# Minibinder variants against a bacterial response regulatory domain-containing protein

Target sequence: MPYKILLIDDDPFIVEMYVLKFKDEHFTIEVASNGEDGVKKAKSFAPDVILLDVVMPGIDGFQTLELLRKEGNARKIIMLTNLGQKEDVERGMKLGADDYIVKAHFTPSEVVAKVRSVLGIT

Starting binder sequence: SKQMQIEEVEIFKAWLRYGPTHIEMLELIRILREMLKVNGMPEKYIKEAEELIKLFEENTAEEVKGEIEEIKKILFRIFDELKAKLQ

Modelled complex:
Amino acid sequence: MPYKILLIDDDPFIVEMYVLKFKDEHFTIEVASNGEDGVKKAKSFAPDVILLDVVMPGIDGFQTLELLRKEGNARKIIMLTNLGQKEDVERGMKLGADDYIVKAHFTPSEVVAKVRSVLGIT
Amino acid sequence: SKQMQIEEVEIFKAWLRYGPTHIEMLELIRILREMLKVNGMPEKYIKEAEELIKLFEENTAEEVKGEIEEIKKILFRIFDELKAKLQ
């Protein structure tokens, strides 16, 4: 069975690039365009990894992360965001993210590699 | 928003520098074409993007390999013009 990715990100152009790459790498991927939809889909889709943006309308990615962890979601959550200041990274990790990726520093291929590493697969 | 698209341009330029695969290049150029359209950029930029899309659709990575650096220069220039429009 393919591993399942939930991408929570409201940027349609960025989402399009990640969806293309993860499908090409034989993942099953679903998208939520806001944090509230993301929390719902985390339950129904039961992803192996959640890729979570920070800057979104409504609840932001840090709030979304808090909700996911409060609800007992124990799966891997990787922050995938433009916000790359040290304070942002520290906040995400303190809130329980398993990793923190700044979009401009990693290609979609490299993001897939990070996901494989988190899952312990090659 | 214009600020969101400025950030997207910088991310796409960074990805372009890291050396996308053939499929990633094609999708990046398709996204650029849509960004040019929604922002009302001159038709010459949209046509340039469309010609590059056709090139990547009709050729393999090996067939375009010798032209990749020139294609990247073209794409960086178009992204810079788009960024200028957004500012």

Every structure and effect described here comes from computational prediction, not measurement.

## Helix 1 and its target partners

The first design carries F12I in binder helix 1, where the phenylalanine rests against target F13 and I14. Compared with the baseline (the best design so far, here the starting sequence), F12I produces looser predicted binding and is dropped. The variant cannot be placed reliably on the target, so its contacts are unknown. A smaller, branched side chain may cover this hydrophobic patch less well.

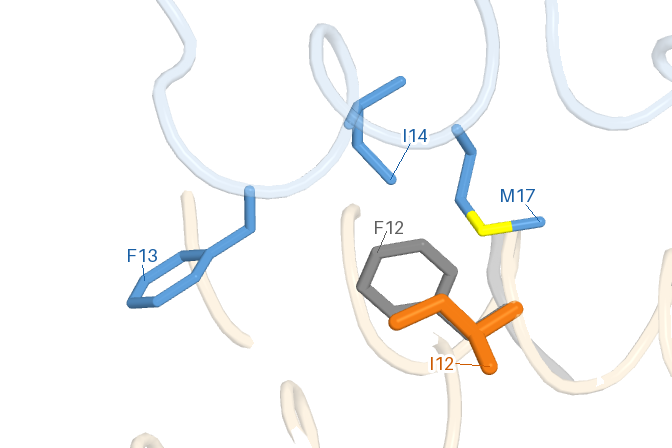
F12I beside target F13, I14 and M17, with the old side chain in gray, the new one in orange and target residues in blue. Dashes in these pictures mark polar contacts in a single prediction; a bond that most other predictions lack is treated as absent in the text.

E7L replaces a helix 1 glutamate that only grazes target N82. Modelled with the target, the variant is seemingly a weaker binder, and E7 stays. No dependable arrangement of the complex emerges, and the faint original contact does not explain the loss.

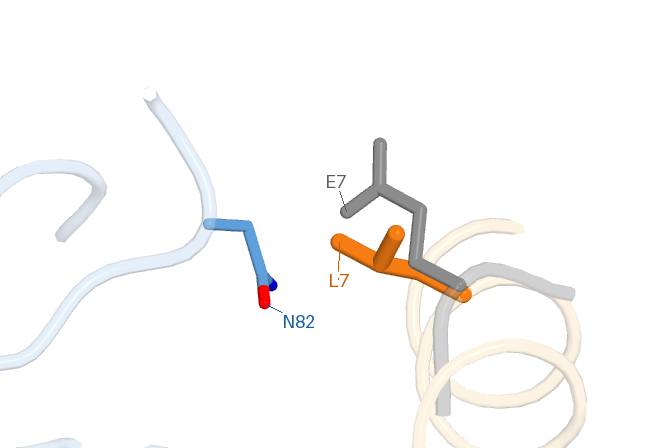
E7L beside target N82.

Y18K alters a binder tyrosine, farther along helix 1, that lies against target H105 and T107. The binder bearing Y18K is predicted to stick better than the baseline and takes its place. The lysine keeps both contacts, hydrogen-bonds to the backbone of target H105 and forms a salt bridge with target E110. Elsewhere, binder E8 gains hydrogen bonds to the backbone of target F13 and I14. A flexible, positive side chain probably suits this site because it can pack and also reach the nearby acid.

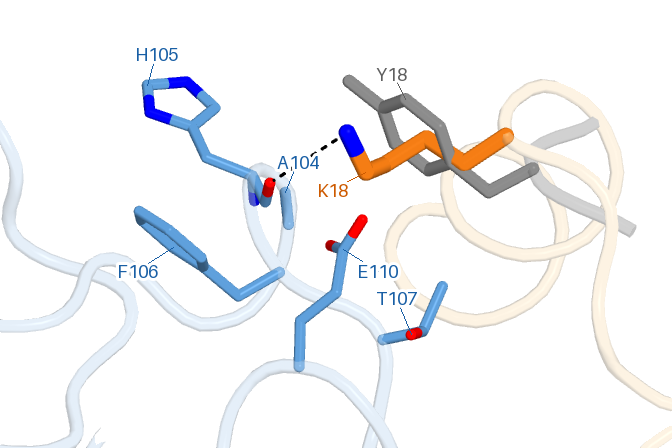
Y18K with target H105, T107 and E110.

K18R exchanges that lysine, with its links to target H105, T107 and E110, for arginine. In predicted binding, this is neither a gain nor a loss, so K18 remains. Arginine makes the same interactions, suggesting that charge and reach matter more than the shape of the charged group.

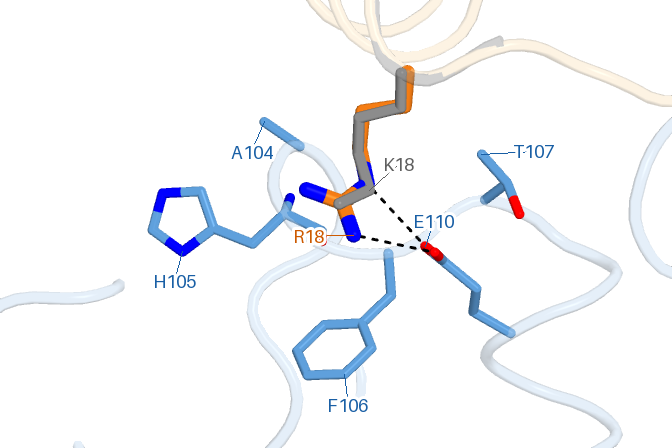
K18R with target H105, T107 and E110.

E8M removes a helix 1 glutamate that sits near the like charge of target D11 and hydrogen-bonds to the backbone of target F13 and I14. Relative to the baseline, it produces looser computed binding and is set aside. Methionine touches the same residues without the hydrogen bonds, and binder W15 loses contact with target I14. A long side chain may be costly here unless polar interactions compensate.

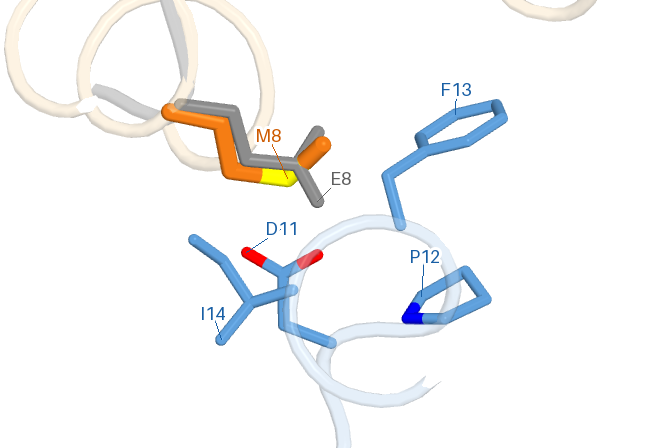
E8M with target D11, P12, F13 and I14.

A14V enlarges a helix 1 alanine that nestles against target A104. In the modelled complex, the variant appears to be a weaker binder, so A14 is kept. Valine hardly reaches target A104, and binder E8 loses its backbone hydrogen bonds. The branched side chain probably keeps the helix from seating closely.

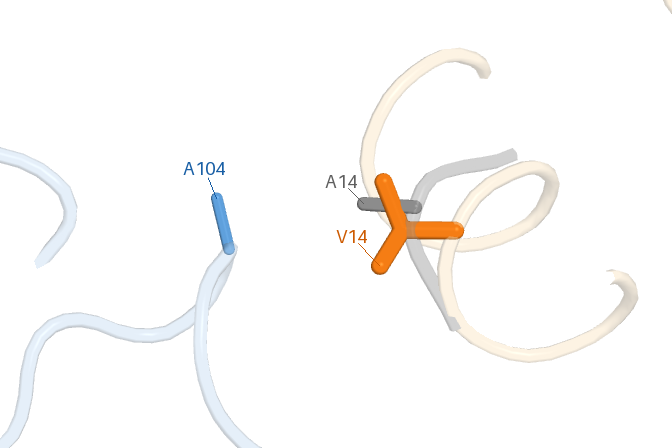
A14V beside target A104.

## The two helices around target F13, E16 and S109

M35F changes a methionine in binder helix 2 that leans on target F13. This binder is expected to stick far worse than the baseline and is discarded. The new ring still meets target F13, but binder Q5 loses contact with that residue and binder E8 loses its backbone hydrogen bonds. A rigid ring may disturb a fit that flexible methionine accommodates.

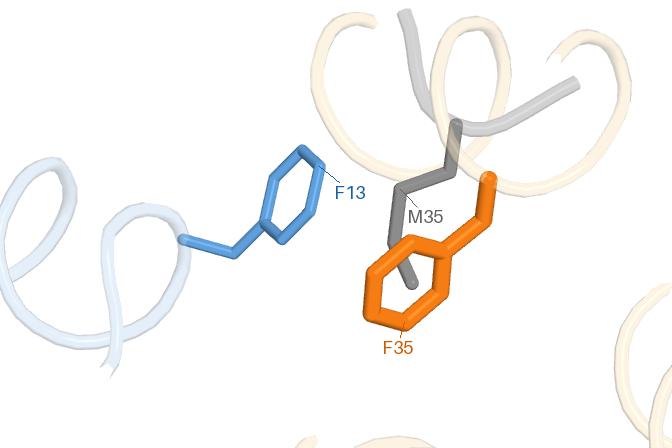
M35F beside target F13.

E34K reverses the charge of the neighbouring binder glutamate, which touches target F13 and lies near the negative target E16. In terms of predicted binding, it is an improvement, and the baseline becomes Y18K+E34K. The lysine lies along target E16 and forms a salt bridge with it. Turning repulsion into attraction is the likely benefit.

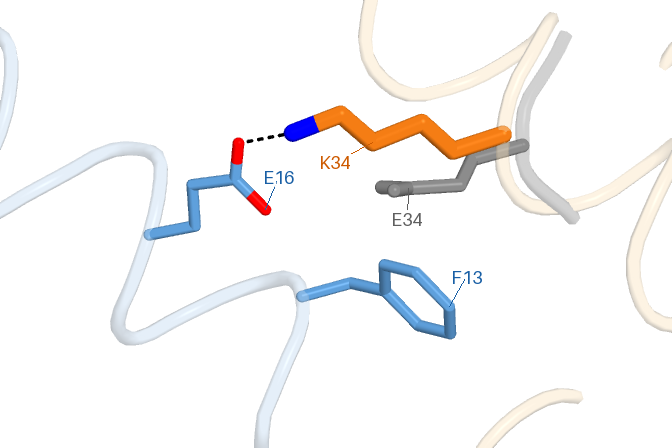
E34K with target F13 and E16.

E8K makes the same reversal on helix 1, where the glutamate sits near target D11 and bonds to the backbone of target F13 and I14. Against the baseline, it produces much looser predicted binding and is not retained. Lysine forms a salt bridge with target D11, but the hydrogen bonds disappear, as do the contacts of binder M4 and Q5 with target D11 and F13, respectively. Target F13 and I14 lie near the start of a helix, where exposed backbone amides may disfavor a long, positive side chain.

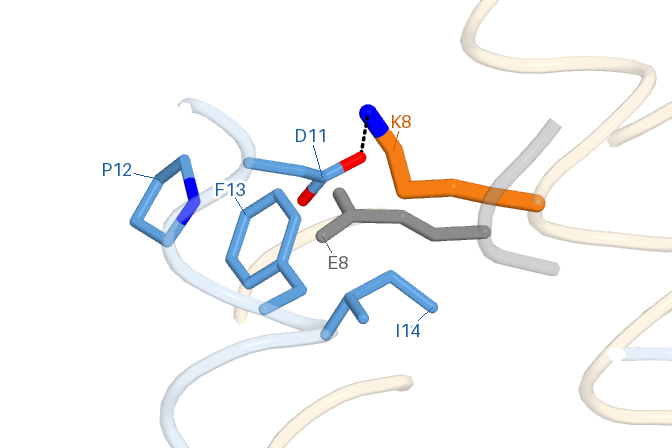
E8K with target D11, P12, F13 and I14.

E24Y replaces a helix 2 glutamate that hydrogen-bonds to both the side chain and backbone of target S109. When modelled, the variant seems a far weaker binder, and E24 stays. Its position on the target is too uncertain to assign contacts. A bulky, neutral ring plausibly cannot stand in for the carboxylate at this polar site.

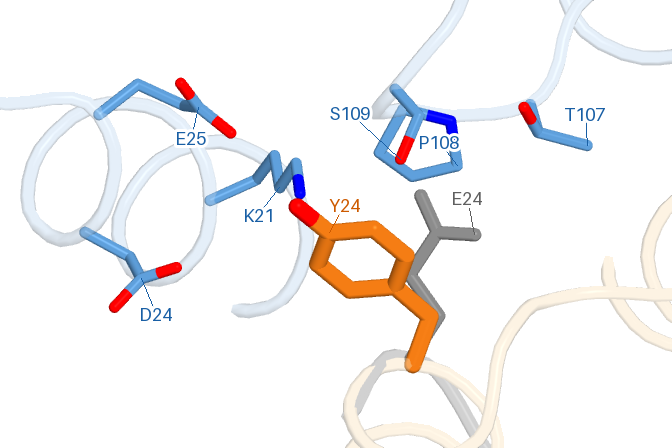
E24Y laid onto the earlier design's pose, with target K21, T107, P108 and S109.

F12I is now applied to Y18K+E34K, in which binder F12 touches target F13, I14 and M17. The resulting binder is predicted to stick worse than the baseline, so F12 is retained. Of those partners, isoleucine reaches only I14. Binder K34 and V38 pick up contacts with target F13, but these apparently do not make up for the ring's broad coverage.

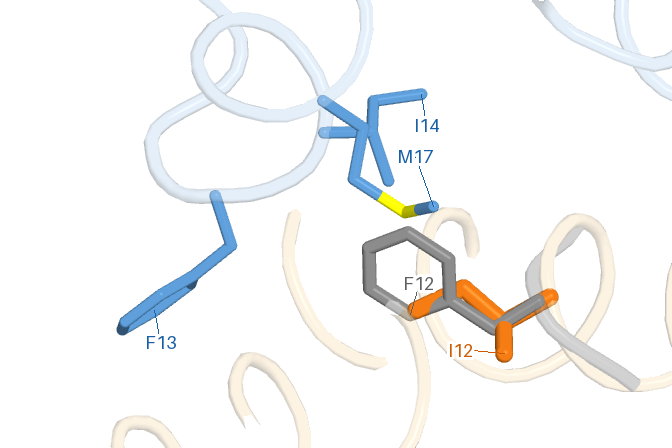
F12I with target F13, I14 and M17.

E8A trims the binder glutamate that touches target D11 and bonds to the backbone of target F13 and I14. For computed binding, it is neither a step forward nor a step back, and the baseline keeps E8. Alanine touches only target I14. Losing the hydrogen bonds may be offset by relief from repulsion with target D11, with no long side chain left to accommodate.

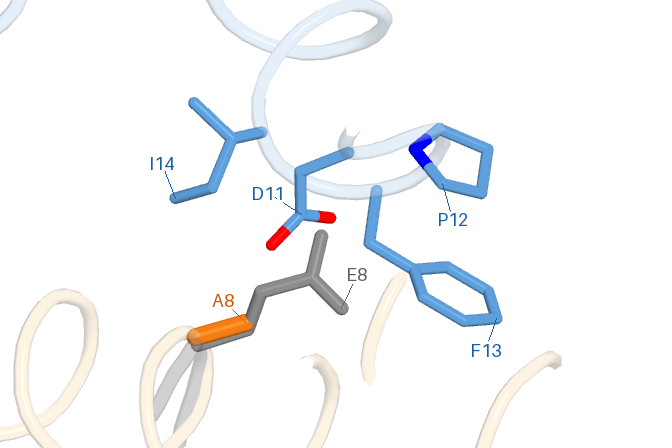
E8A with target D11, P12, F13 and I14.

M35W puts tryptophan in place of the helix 2 methionine resting on target F13. Compared with the baseline, it gives far looser predicted binding and is dropped. As with phenylalanine, the local contact survives while binder Q5 loses its packing and binder E8 its hydrogen bonds. The shared pattern suggests that aromatic bulk here shifts how helix 1 meets the target.

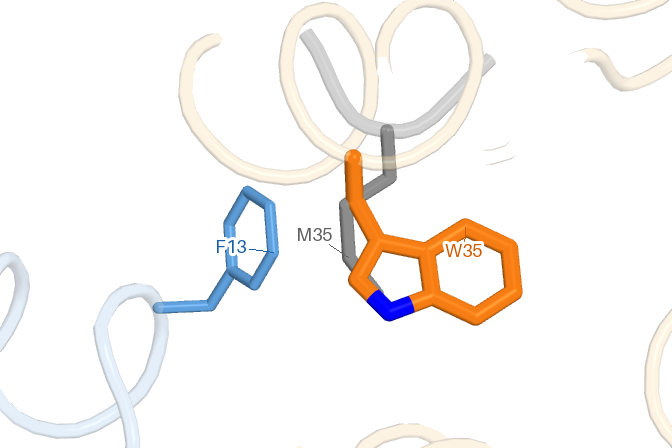
M35W beside target F13.

E24M substitutes a flexible, nonpolar chain for the binder glutamate bonded to target S109. The modelled variant is seemingly a weaker binder and is not carried forward. Methionine settles against target M17 and P108 instead, and this packing probably does not repay the lost hydrogen bonds.

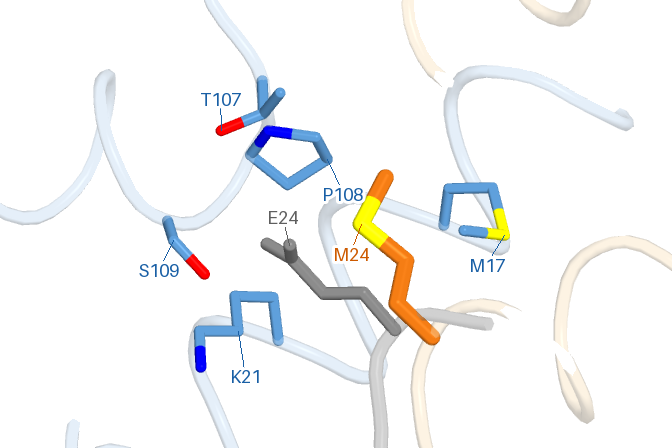
E24M with target M17, K21, P108 and S109.

F12R introduces a charge where the binder's ring covers target F13, I14 and M17. The binder bearing it is expected to stick far worse than the baseline, which stands. No trustworthy placement is found. Burying a charge among hydrophobic side chains is a likely penalty, on top of losing the ring.

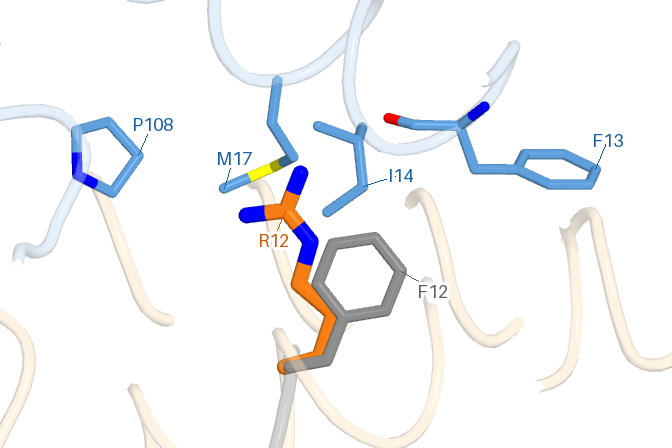
F12R laid onto the earlier design's pose, with target F13, I14, M17 and P108.

## The outer surface and the edges of the interface

A84E changes an alanine in binder helix 4 that has no consistent contact with the target. In predicted binding, it is neither a gain nor a loss, and A84 stays. The glutamate also finds no lasting partner, which probably explains the indifference.

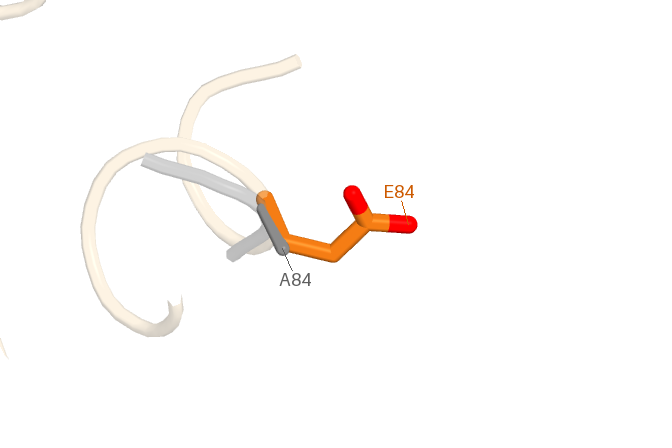
A84E, with no target residue close enough to be drawn.

P20L replaces a proline in the loop between binder helices 1 and 2, likewise without a persistent target contact. Compared with the baseline, it produces much tighter predicted binding and is carried forward. The leucine lies against target T107, while binder E24 gains a salt bridge with target K21 and binder I11 reaches target A104. Both the added packing and the release of proline's backbone constraint may help the helices settle.

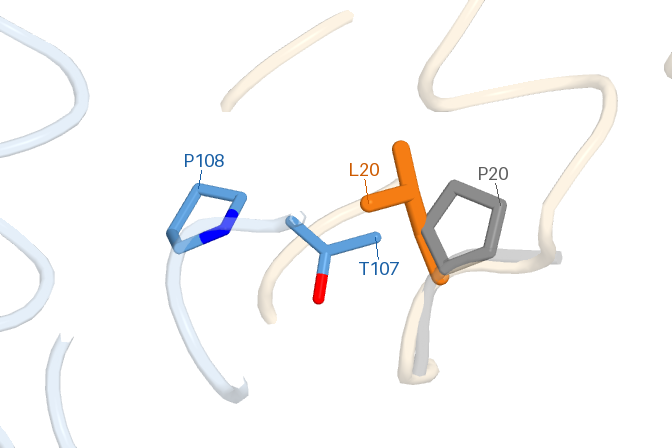
P20L with target T107 and P108.

E8A is applied to this new baseline, where binder E8 still touches target D11 and bonds to the backbone of target F13 and I14. Modelled in complex, the variant seems no different as a binder, so E8 remains. Alanine again touches only target I14; binder W15 loses contact with that residue, and binder I11 reaches target N82. The glutamate's hydrogen bonds appear dispensable when its replacement is small.

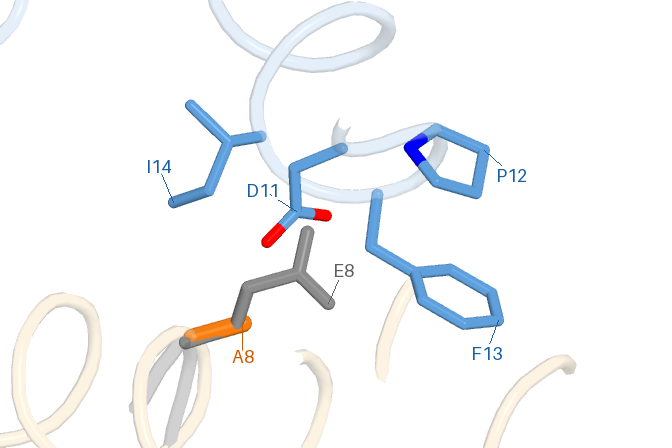
E8A with target D11, P12, F13 and I14.

## The interface as a whole

The highest-ranked design is Y18K+E34K+P20L. It is predicted to bind far better than the starting sequence, and its interface is modelled with confidence.

Final binder sequence: SKQMQIEEVEIFKAWLRKGLTHIEMLELIRILRKMLKVNGMPEKYIKEAEELIKLFEENTAEEVKGEIEEIKKILFRIFDELKAKLQ

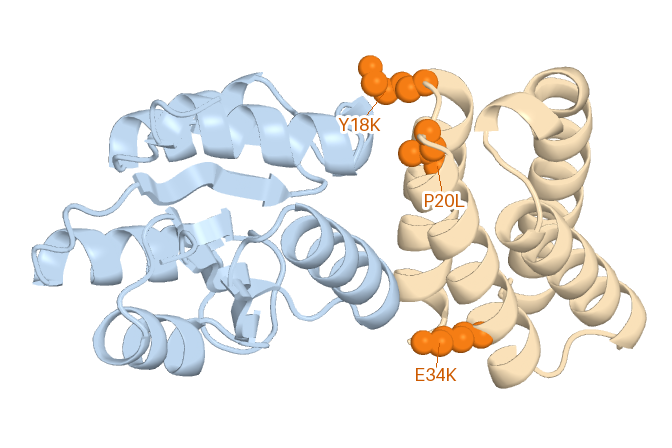
The whole final complex, with the target in pale blue, the binder in pale orange and side chains that differ from the start as orange spheres.

The predictions favor a hydrophobic centre over target F13, I14 and M17, with an aromatic ring at binder position 12 and flexible methionine at 35. Binder I11, W15 and I31 also line this patch, though no mutation tests them. Small alanine at binder position 14 suits target A104, and leucine at 20 suits target T107.

Around this centre, they favor a long, positive side chain at binder position 18 for target E110, lysine at 34 for target E16, and glutamate at 24 for target S109 and K21. Binder position 8 accepts glutamate or alanine.

The binder substitutions they disfavor are aromatic bulk at 35, isoleucine or especially arginine at 12, valine at 14, leucine at 7, and methionine or especially tyrosine at 24. At position 8, methionine fares poorly and lysine much worse than glutamate despite its salt bridge, so a new charge pair is best judged together with its effect on the surrounding contacts.